Residue replacements in a nanobody against a Micrococcales transferase

The target is a transferase from Micrococcales: MVRKAGRVEFEDDSGRVVRYDRHPNGGGLVSPRAVVDPDASIAPTAYVEEGAHVGRRTTVGEGSWVDQGVSVGVGVRVGGNVHLGPGTWVGDHARIGSRAKVGAGVVVEPGAHVGPDTLVPDGALVTGGRDARTAGRRDAA

The starting nanobody, numbered sequentially along its chain, is: QLQLVESGGGLVQAGGSLRLSCTASGSTLSMGWFRQGPGKEREFVAVINVIGGSTYYVDSVKGRFTISRDNAKNTLYLQMNSLKSEDTAVYYCAAPYNGPSSSLYWGKGTRVTVSS

Here is the predicted structure of the unmutated complex.
């Protein structure tokens, strides 16, 4: 008898076996140790790592990677092929453009925009509101 | 509205230790420490996920700093050992508030000065 498991396993870069469950909304891969709201949409090829949180009505596009301990708020739009680095916080209603590479420990304020193809360095603060800059503080590093 | 109150900063000699505390007025899903050194932008130090207890640290403090939380007291700690002059900064407690109207909340900061 073959059992259909919702669990998927991979070997990570250090040789550890990493386990995921398929998220019911969108079919994306979610660590059993992540907390993802059922009303968040996780695309089938996206990954959500252990310790991450993803709020309701948030969408995570194909190929995107929500790394360890990332907190994503309510109503966030994460594009395709985005990396949210470990420990990053993304405030409510922020928008993260496709192929953005967001570093570790970044804070994206509510409503802030990170443009497509943008590199946001570790520890950056991306401010929200109408004056927010999406290019990782625009060469401020 | 979430309030975060830091304490425990002070003057300490290089090689010494300090323990910072941050009390939150309500529940959060994660909490973290950031710091701003003289003339520098605010930077990430450490974060803890309240559920599961996983942690992440900036490389420059790994092995020296330990983040922890007392869930019953809504209190975040940062144990800082083997302090260096480069650790001199105002340390801020921060949290995302995961309610219907989420915001990023910051404490007022606590000053740590490491003398050589």
């Amino acid at each position: 008898m073959v059992r259909k498991a919702g669990r998927v396993e991979f070997e990570d870069d250090s040789g550890r076996v990493v386990r995921y469950d398929r998220h019911p909304n969108g079919g994306g891969l979610v660590s059993p140790r992540a907390v993802v709201d059922p009303d968040a949409s996780i695309a089938p090829t996206a990954y959500v790592e252990e310790g991450a949180h993803v709020g309701r009505r948030t969408t995570v596009g194909e190929g995107s990677w929500v790394d360890q301990g990332v907190s994503v708020g309510v109503g966030v739009r994460v594009g395709g092929n985005v990396h949210l680095g470990p420990g990053t916080w993304v405030g409510d209603h922020a928008r993260i453009g496709s192929r953005a590479k967001v570093g570790a420990g970044v804070v994206v304020e509510p409503g802030a925009h990170v443009g497509p193809d943008t590199l946001v360095p570790d520890g950056a603060l991306v401010t929200g509101g109408r004056d927010a800059r999406t290019a990782g503080r625009r060469d401020a590093a | 509205q979430l309030q975060l109150v830091e304490s425990g900063g002070g003057l300490v000699q290089a090689g010494g230790s300090l323990r910072l505390s941050c009390t939150a007025s309500g529940s959060t899903l994660s909490m973290g420490w950031f710091r701003q050194g003289p003339g520098k932008e605010r930077e990430f130090v450490a974060v803890i996920n309240v559920i599961g207890g996983s942690t992440y640290y900036v490389d420059s403090v790994k092995g020296r700093f330990t983040i922890s939380r007392d869930n019953a007291k809504n209190t975040l700690y940062l144990q800082m050992n083997s302090l260096k002059s480069e650790d001199t900064a105002v340390y801020y407690c921060a949290a995302p508030y995961n309610g219907p109207s989420s915001s990023l909340y910051w404490g007022k900061g606590t000053r740590v000065t490491v003398s050589s």

All structures and outcomes here come from computed predictions, not from measurements.

Trial 1 makes the replacement Leu29Lys in the binder's CDR1 loop. The starting design has no reliable placement on the target, so Leu29 has no known partners. The prediction flags Leu29Lys as possibly neutral for affinity. Trading a hydrophobic side chain for a positive one leaves the placement uncertain, and the starting design remains the running best.

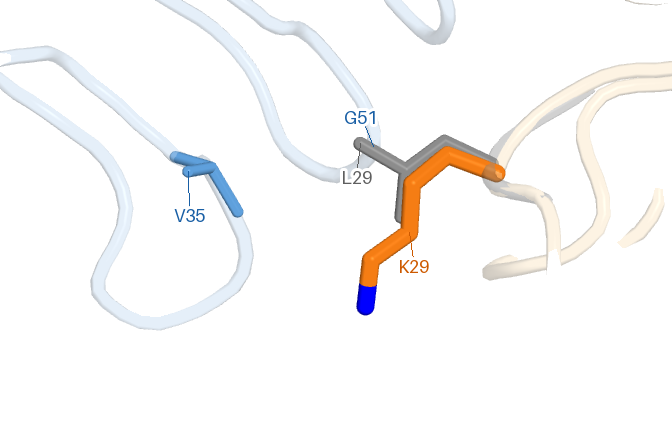
Leu29Lys near target Val35 and Gly51, with the old binder laid onto the new pose, the old side chain gray, the new one orange and target residues blue. Here and below, any dashes link polar atoms that lie close in one sampled model; a bond that most other predictions lack is treated as absent in the text.

Trial 2 makes Gly99Arg in CDR3, where the glycine has no assignable contacts. Taken alone, this variant is predicted to bind less tightly than the running best, and it is dropped. Its placement is also unresolved, so contacts cannot explain the loss. The loop may need a backbone shape that glycine adopts more easily.

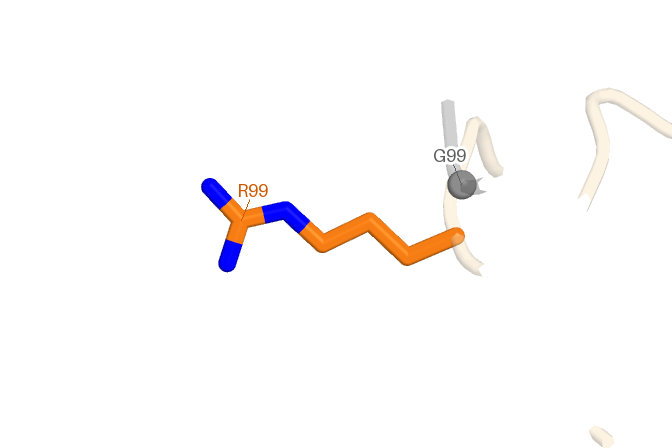
Gly99Arg, with no target residue near enough to be drawn.

Trial 3 makes Leu104Val near the end of CDR3, shortening a hydrophobic side chain whose partners are unknown. The variant is expected to leave the binder about as able to bind the target as before. It still does not settle on a site, which leaves little to interpret, and Leu104 stays.

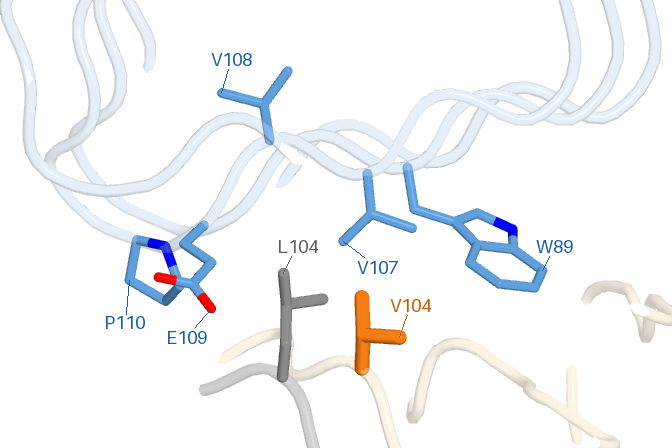
Leu104Val beside target Trp89 and the stretch from Val107 to Pro110.

Trial 4 makes Pro96Phe early in CDR3. The proline constrains the backbone and has no dependable target contacts. The model estimates that Pro96Phe boosts binding, and the variant becomes the running best. The binder now has a defined placement, with Phe96 lying against target Ser71, Val72, Gly73 and Trp89. A flat aromatic ring probably suits the surface formed by a glycine and its neighbours beside a tryptophan, though freeing the backbone from proline may also help.

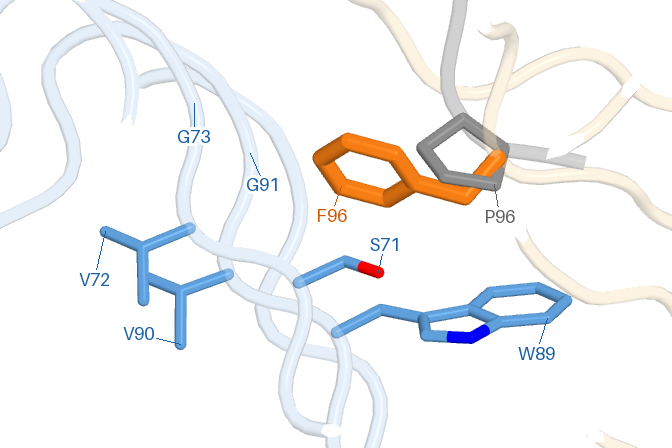
Pro96Phe with target Ser71, Val72, Gly73 and Trp89.

Trial 5 makes Ser102Phe in CDR3, where the serine only grazes target Asp92. Upon Ser102Phe, the complex is predicted to form about as readily. Phe102 rests against target Gly55, Val72, Gly73 and Val74, while its backbone and binder Ser101 both form hydrogen bonds to target Asp92. The added contacts bring no clear benefit, perhaps because fitting the ring has a cost of its own. Ser102 stays.

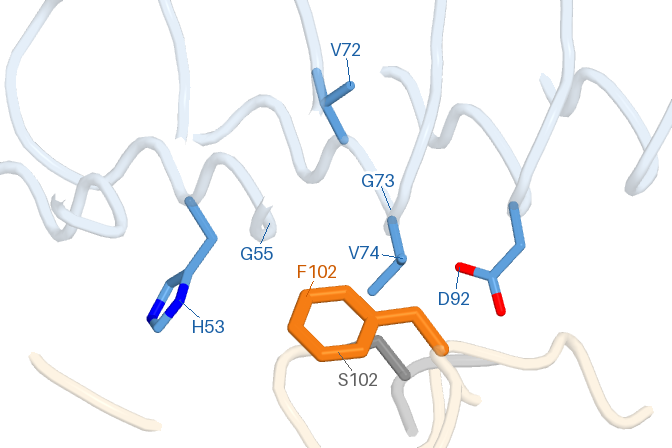
Ser102Phe among target Gly55, Val72, Gly73, Val74 and Asp92.

Trial 6 makes Ser102Leu, placing an aliphatic side chain where serine lightly meets target Asp92. The predicted effect is that binding gets weaker, and the replacement is dropped. Leu102 contacts target His53, Gly55 and Val74, without the hydrogen bonds gained with phenylalanine. Bulk here may carry a penalty that the phenylalanine variant offsets and this one does not.

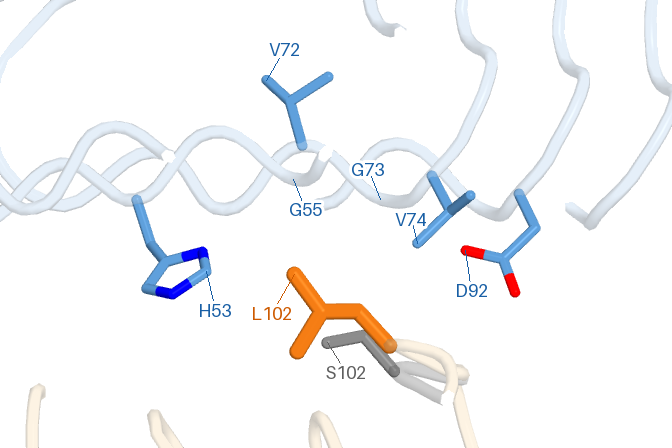
Ser102Leu with target His53, Gly55, Val74 and Asp92.

Trial 7 makes Leu104Ile, moving the branch point of a side chain that now leans on target Trp89. The prediction flags a possible affinity gain, and Leu104Ile joins Pro96Phe in the running best. Ile104 keeps target Trp89 and reaches Val107, while binder Phe96 picks up target Val90. Isoleucine's shape seems to fit this hydrophobic patch better. Valine branches the same way, but it is shorter and was tried before the binder had a defined placement.

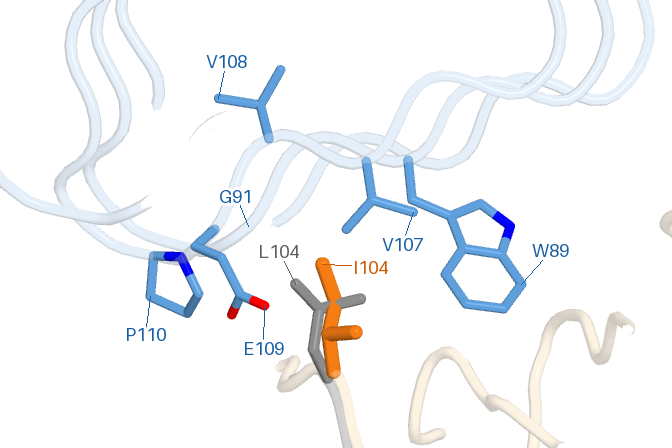
Leu104Ile beside target Trp89, Gly91 and Val107.

Trial 8 makes Gly52Ile in CDR2, where the glycine has no persistent contact with the target. Taken alone, the variant is predicted to bind more tightly than the running best, and it is carried forward. Ile52 lies against target Glu50 and Gly51, binder Ile51 also meets target Gly51, and binder Tyr56 gains a hydrogen bond to target Asp122. Meanwhile, binder Phe96 loses target Val90, and binder Ile104 and Trp106 lose target Val107. A firmer hold around CDR2 apparently outweighs those losses.

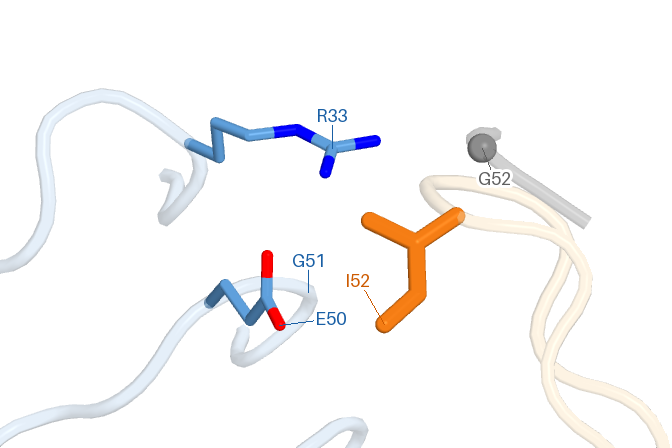
Gly52Ile with target Arg33, Glu50 and Gly51.

Trial 9 makes Ser103Thr in CDR3. The serine forms hydrogen bonds to both the backbone and the side chain of target Asp92. The variant is expected to leave the binder less able to bind, so Ser103 stays. Thr103 retains a hydroxyl but holds no lasting contact, suggesting that its extra methyl disturbs the bonding geometry. Binder Ser102 bonds to target Asp92 instead and Ile104 regains target Val107, while binder Tyr56 trades its bond to target Asp122 for contact with Pro86.

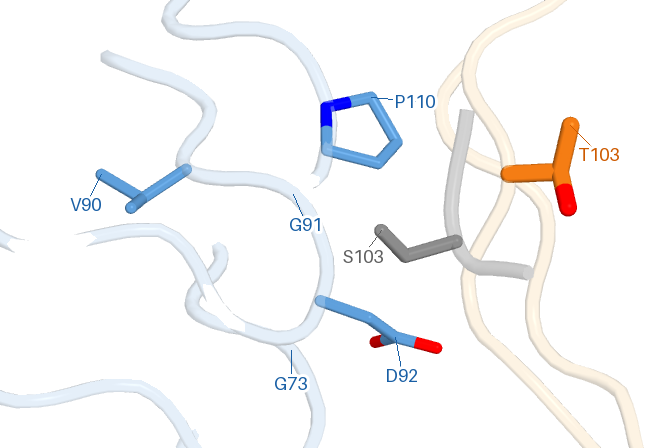
Ser103Thr near target Gly73, Gly91 and Asp92.

Trial 10 makes Ile52Thr, putting a smaller, more polar residue where isoleucine covers target Glu50 and Gly51. The model estimates that this diminishes binding, and Ile52 is retained. Thr52 only skims target Arg33, Glu50 and Gly51, and binder Tyr56 again exchanges target Asp122 for Pro86. Threonine branches like isoleucine, so the missing ingredient is probably nonpolar bulk.

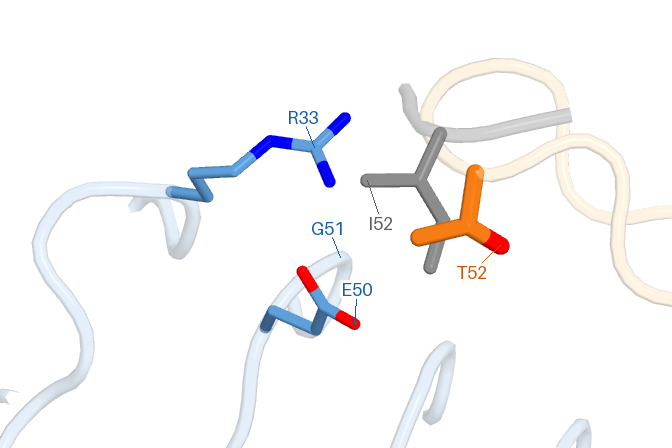
Ile52Thr with target Arg33, Glu50 and Gly51.

Trial 11 makes Ile104Thr. In the running best, the isoleucine sits against target Trp89 and Gly91. Upon Ile104Thr, the complex is predicted to form far less readily, and the replacement is dropped. Thr104 touches target Trp89 and Val107, a modest change that does not explain so large a loss. A plausible cause is a hydroxyl shedding water in a hydrophobic patch without gaining a partner. Reaching target Val107 is evidently not enough by itself.

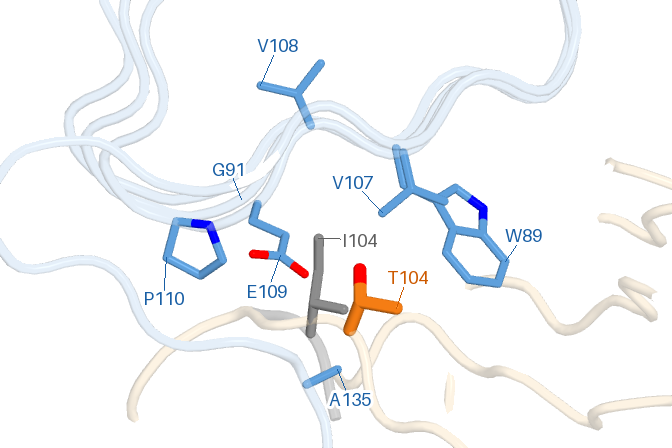
Ile104Thr beside target Trp89, Gly91 and Val107.

Trial 12 makes Ala95Leu at the base of CDR3, where alanine has marginal contact with target Trp89. The expected effect is that binding gets weaker, so Ala95 stays. Leucine engages that tryptophan no better. Binder Ile104 gains target Val107, but Ser103 loses its bond to the backbone of target Asp92. The larger side chain may nudge the loop out of position without adding useful surface.

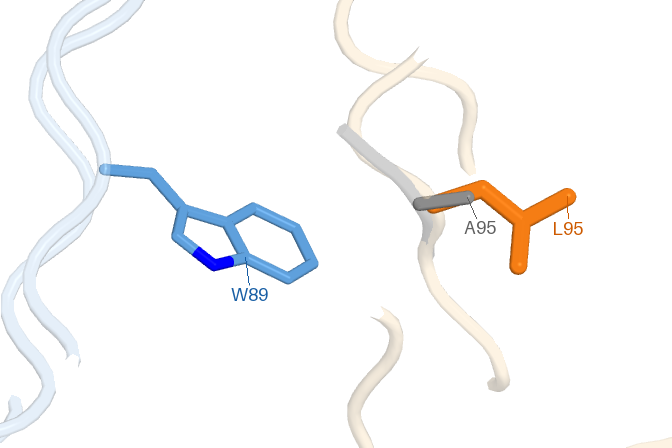
Ala95Leu near target Trp89.

Trial 13 makes Phe96Thr, putting a small polar side chain in place of the ring that spans target Ser71, Val72, Gly73 and Trp89. The prediction flags a large affinity loss, and Phe96 stays. Thr96 forms a hydrogen bond to target Ser71 and still meets Trp89, but leaves Val72 and Gly73. The binder shifts, separating Ile51 from target Gly51 and breaking the Ser103 bond to the target Asp92 backbone. The new hydrogen bond seems a poor substitute for the ring's coverage.

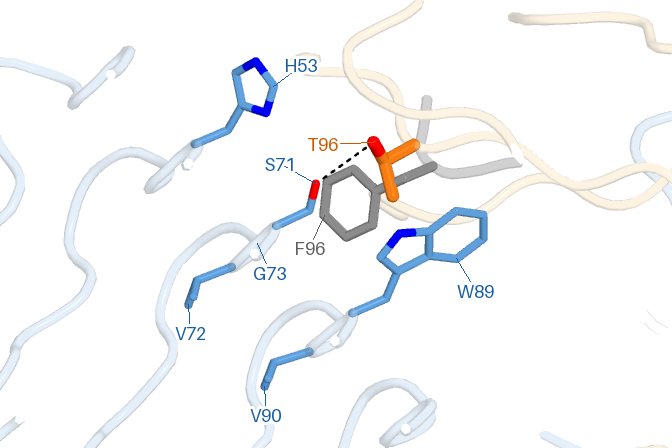
Phe96Thr with target Ser71, Val72, Gly73 and Trp89.

Trial 14 makes Phe96Leu, offering a hydrophobic but nonaromatic side chain to the same target patch of Ser71 to Gly73 and Trp89. Taken alone, the variant is predicted to bind far less tightly than the running best, and it is set aside. Leu96 reaches only target Ser71 and Trp89, and the binder again moves. Binder Tyr56 leaves target Asp122 for Pro86, and Ser103 loses its bond to the target Asp92 backbone. Hydrophobicity appears insufficient without the ring's length and flatness.

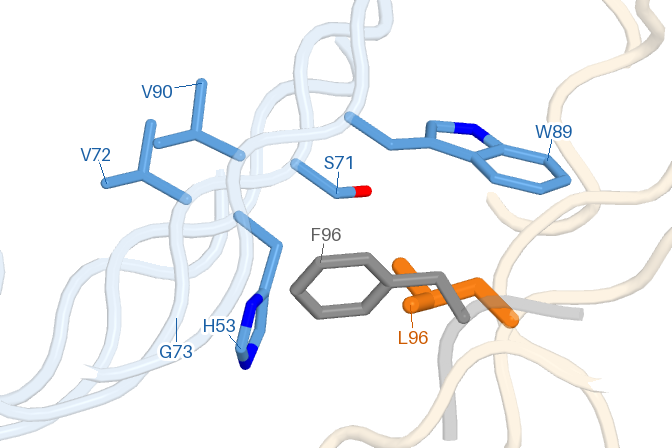
Phe96Leu among target Ser71, Val72, Gly73 and Trp89.

Trial 15 makes Ile52Ser, shrinking the CDR2 side chain that rests on target Glu50 and Gly51. The variant is expected to leave the binder less able to bind, and it is not kept. Ser52 bonds through its backbone to target Arg33, and binder Val47 and Tyr56 gain target Gly87 and Pro86, respectively. However, binder Asn49 no longer lies against target Gly69, Ile51 loses target Gly51, and Tyr56 loses its bond to target Asp122. Isoleucine's bulk probably helps seat the surrounding loop.

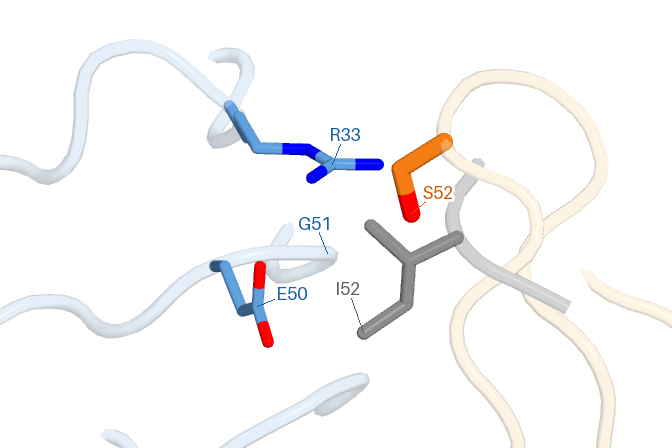
Ile52Ser with target Arg33, Glu50 and Gly51.

Trial 16 makes Phe96Trp, enlarging the aromatic group on target Ser71, Val72, Gly73 and Trp89. The model estimates that this greatly diminishes binding, so Phe96 is retained. Trp96 keeps those partners and adds target Val90 and Gly91, while binder Asn98 bonds to target His53. Yet the hydrogen bonds from binder Tyr56 to target Asp122 and from Ser103 to the target Asp92 backbone both disappear. The bigger ring may fit only at the expense of polar contacts elsewhere.

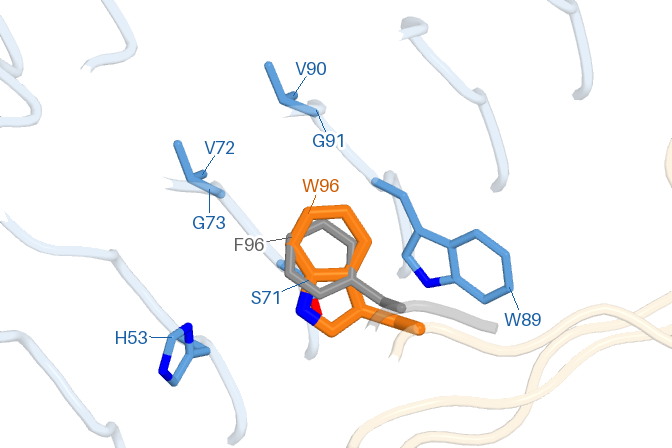
Phe96Trp with target Ser71 to Gly73 and Trp89 to Gly91.

Trial 17 makes Met31Ile at the end of CDR1, where methionine just brushes target Trp89. Upon Met31Ile, the complex is predicted to form about as readily, and the running best is unchanged. Ile31 is similarly peripheral. Binder Asn98 gains contact and a hydrogen bond with target His53, while Phe96 loses target Gly73. These changes may cancel, or simply matter little.

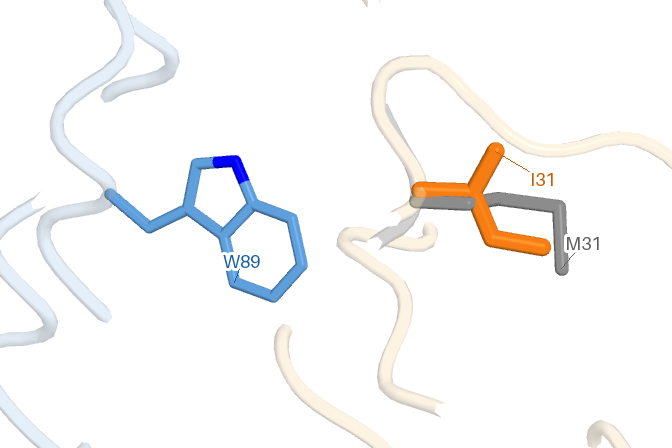
Met31Ile near target Trp89.

Trial 18 makes Phe96Ile, setting a branched aliphatic side chain where the ring covers target Ser71, Val72, Gly73 and Trp89. The predicted effect is that binding gets weaker, and the replacement is dropped. Ile96 keeps only target Ser71 and Trp89. Binder Tyr56 moves from target Asp122 to Pro86, and Ser103 loses its bond to the target Asp92 backbone. Incomplete coverage is again the likely cause, though the contacts do not explain why isoleucine costs less than leucine.

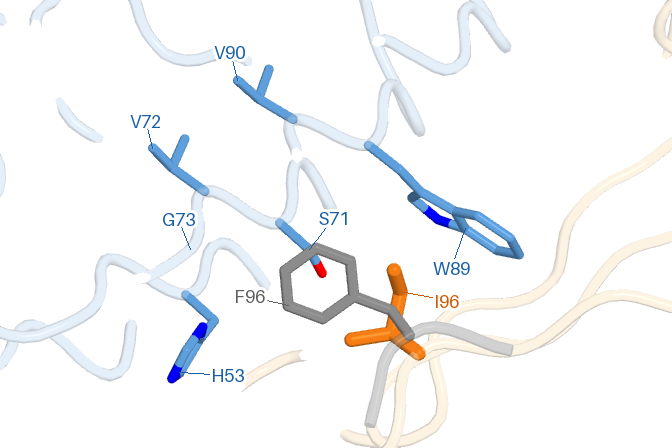
Phe96Ile with target Ser71, Val72, Gly73 and Trp89.

The overall best design carries Pro96Phe, Leu104Ile and Gly52Ile. It has a confidently modelled interface and is predicted to bind far better than the starting nanobody. Its sequence is: QLQLVESGGGLVQAGGSLRLSCTASGSTLSMGWFRQGPGKEREFVAVINVIIGSTYYVDSVKGRFTISRDNAKNTLYLQMNSLKSEDTAVYYCAAFYNGPSSSIYWGKGTRVTVSS

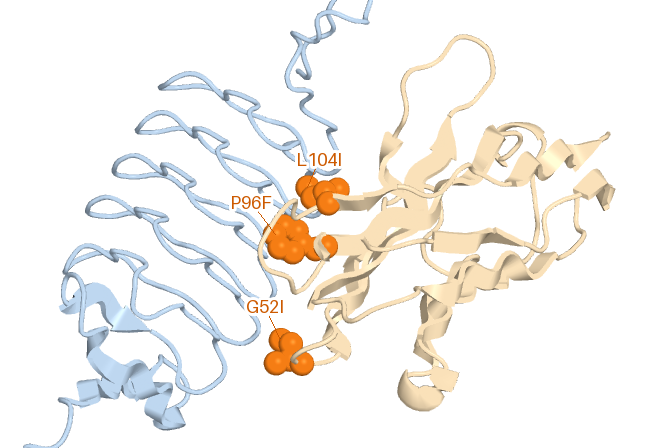
The whole final complex, with the target pale blue, the binder pale orange and the side chains that differ from the start as orange spheres.

The predictions favor a binder that surrounds target Trp89 with well-fitted, mostly nonpolar side chains. Binder position 96 does best with phenylalanine, which spans that tryptophan and target Ser71 to Gly73. Threonine, leucine and isoleucine cover too little, and tryptophan appears too large. Position 104 favors isoleucine over leucine and strongly disfavors polar threonine. In CDR2, position 52 favors isoleucine against target Glu50 and Gly51 over glycine, serine or threonine.

The favored designs also keep the hydrogen bonds from binder Ser103 to target Asp92 and from binder Tyr56 to target Asp122. Every variant that loses either fares worse, although other changes always accompany the loss. Further modelled support comes from binder Ser30, Val47 and Ala94 on target Trp89, Phe34 on target Val107, Phe44 on target Gly105 and Gly123, and Asn49 bonding to the target backbone at Gly51 and Gly69, but no trial tests these positions.

The predictions argue for keeping serine at binder position 103 and glycine at 99, and show no reward for extra bulk at 95 or 102. They favor side chains that fit their patch while preserving the hydrogen bonds around it over those that merely touch more of the target.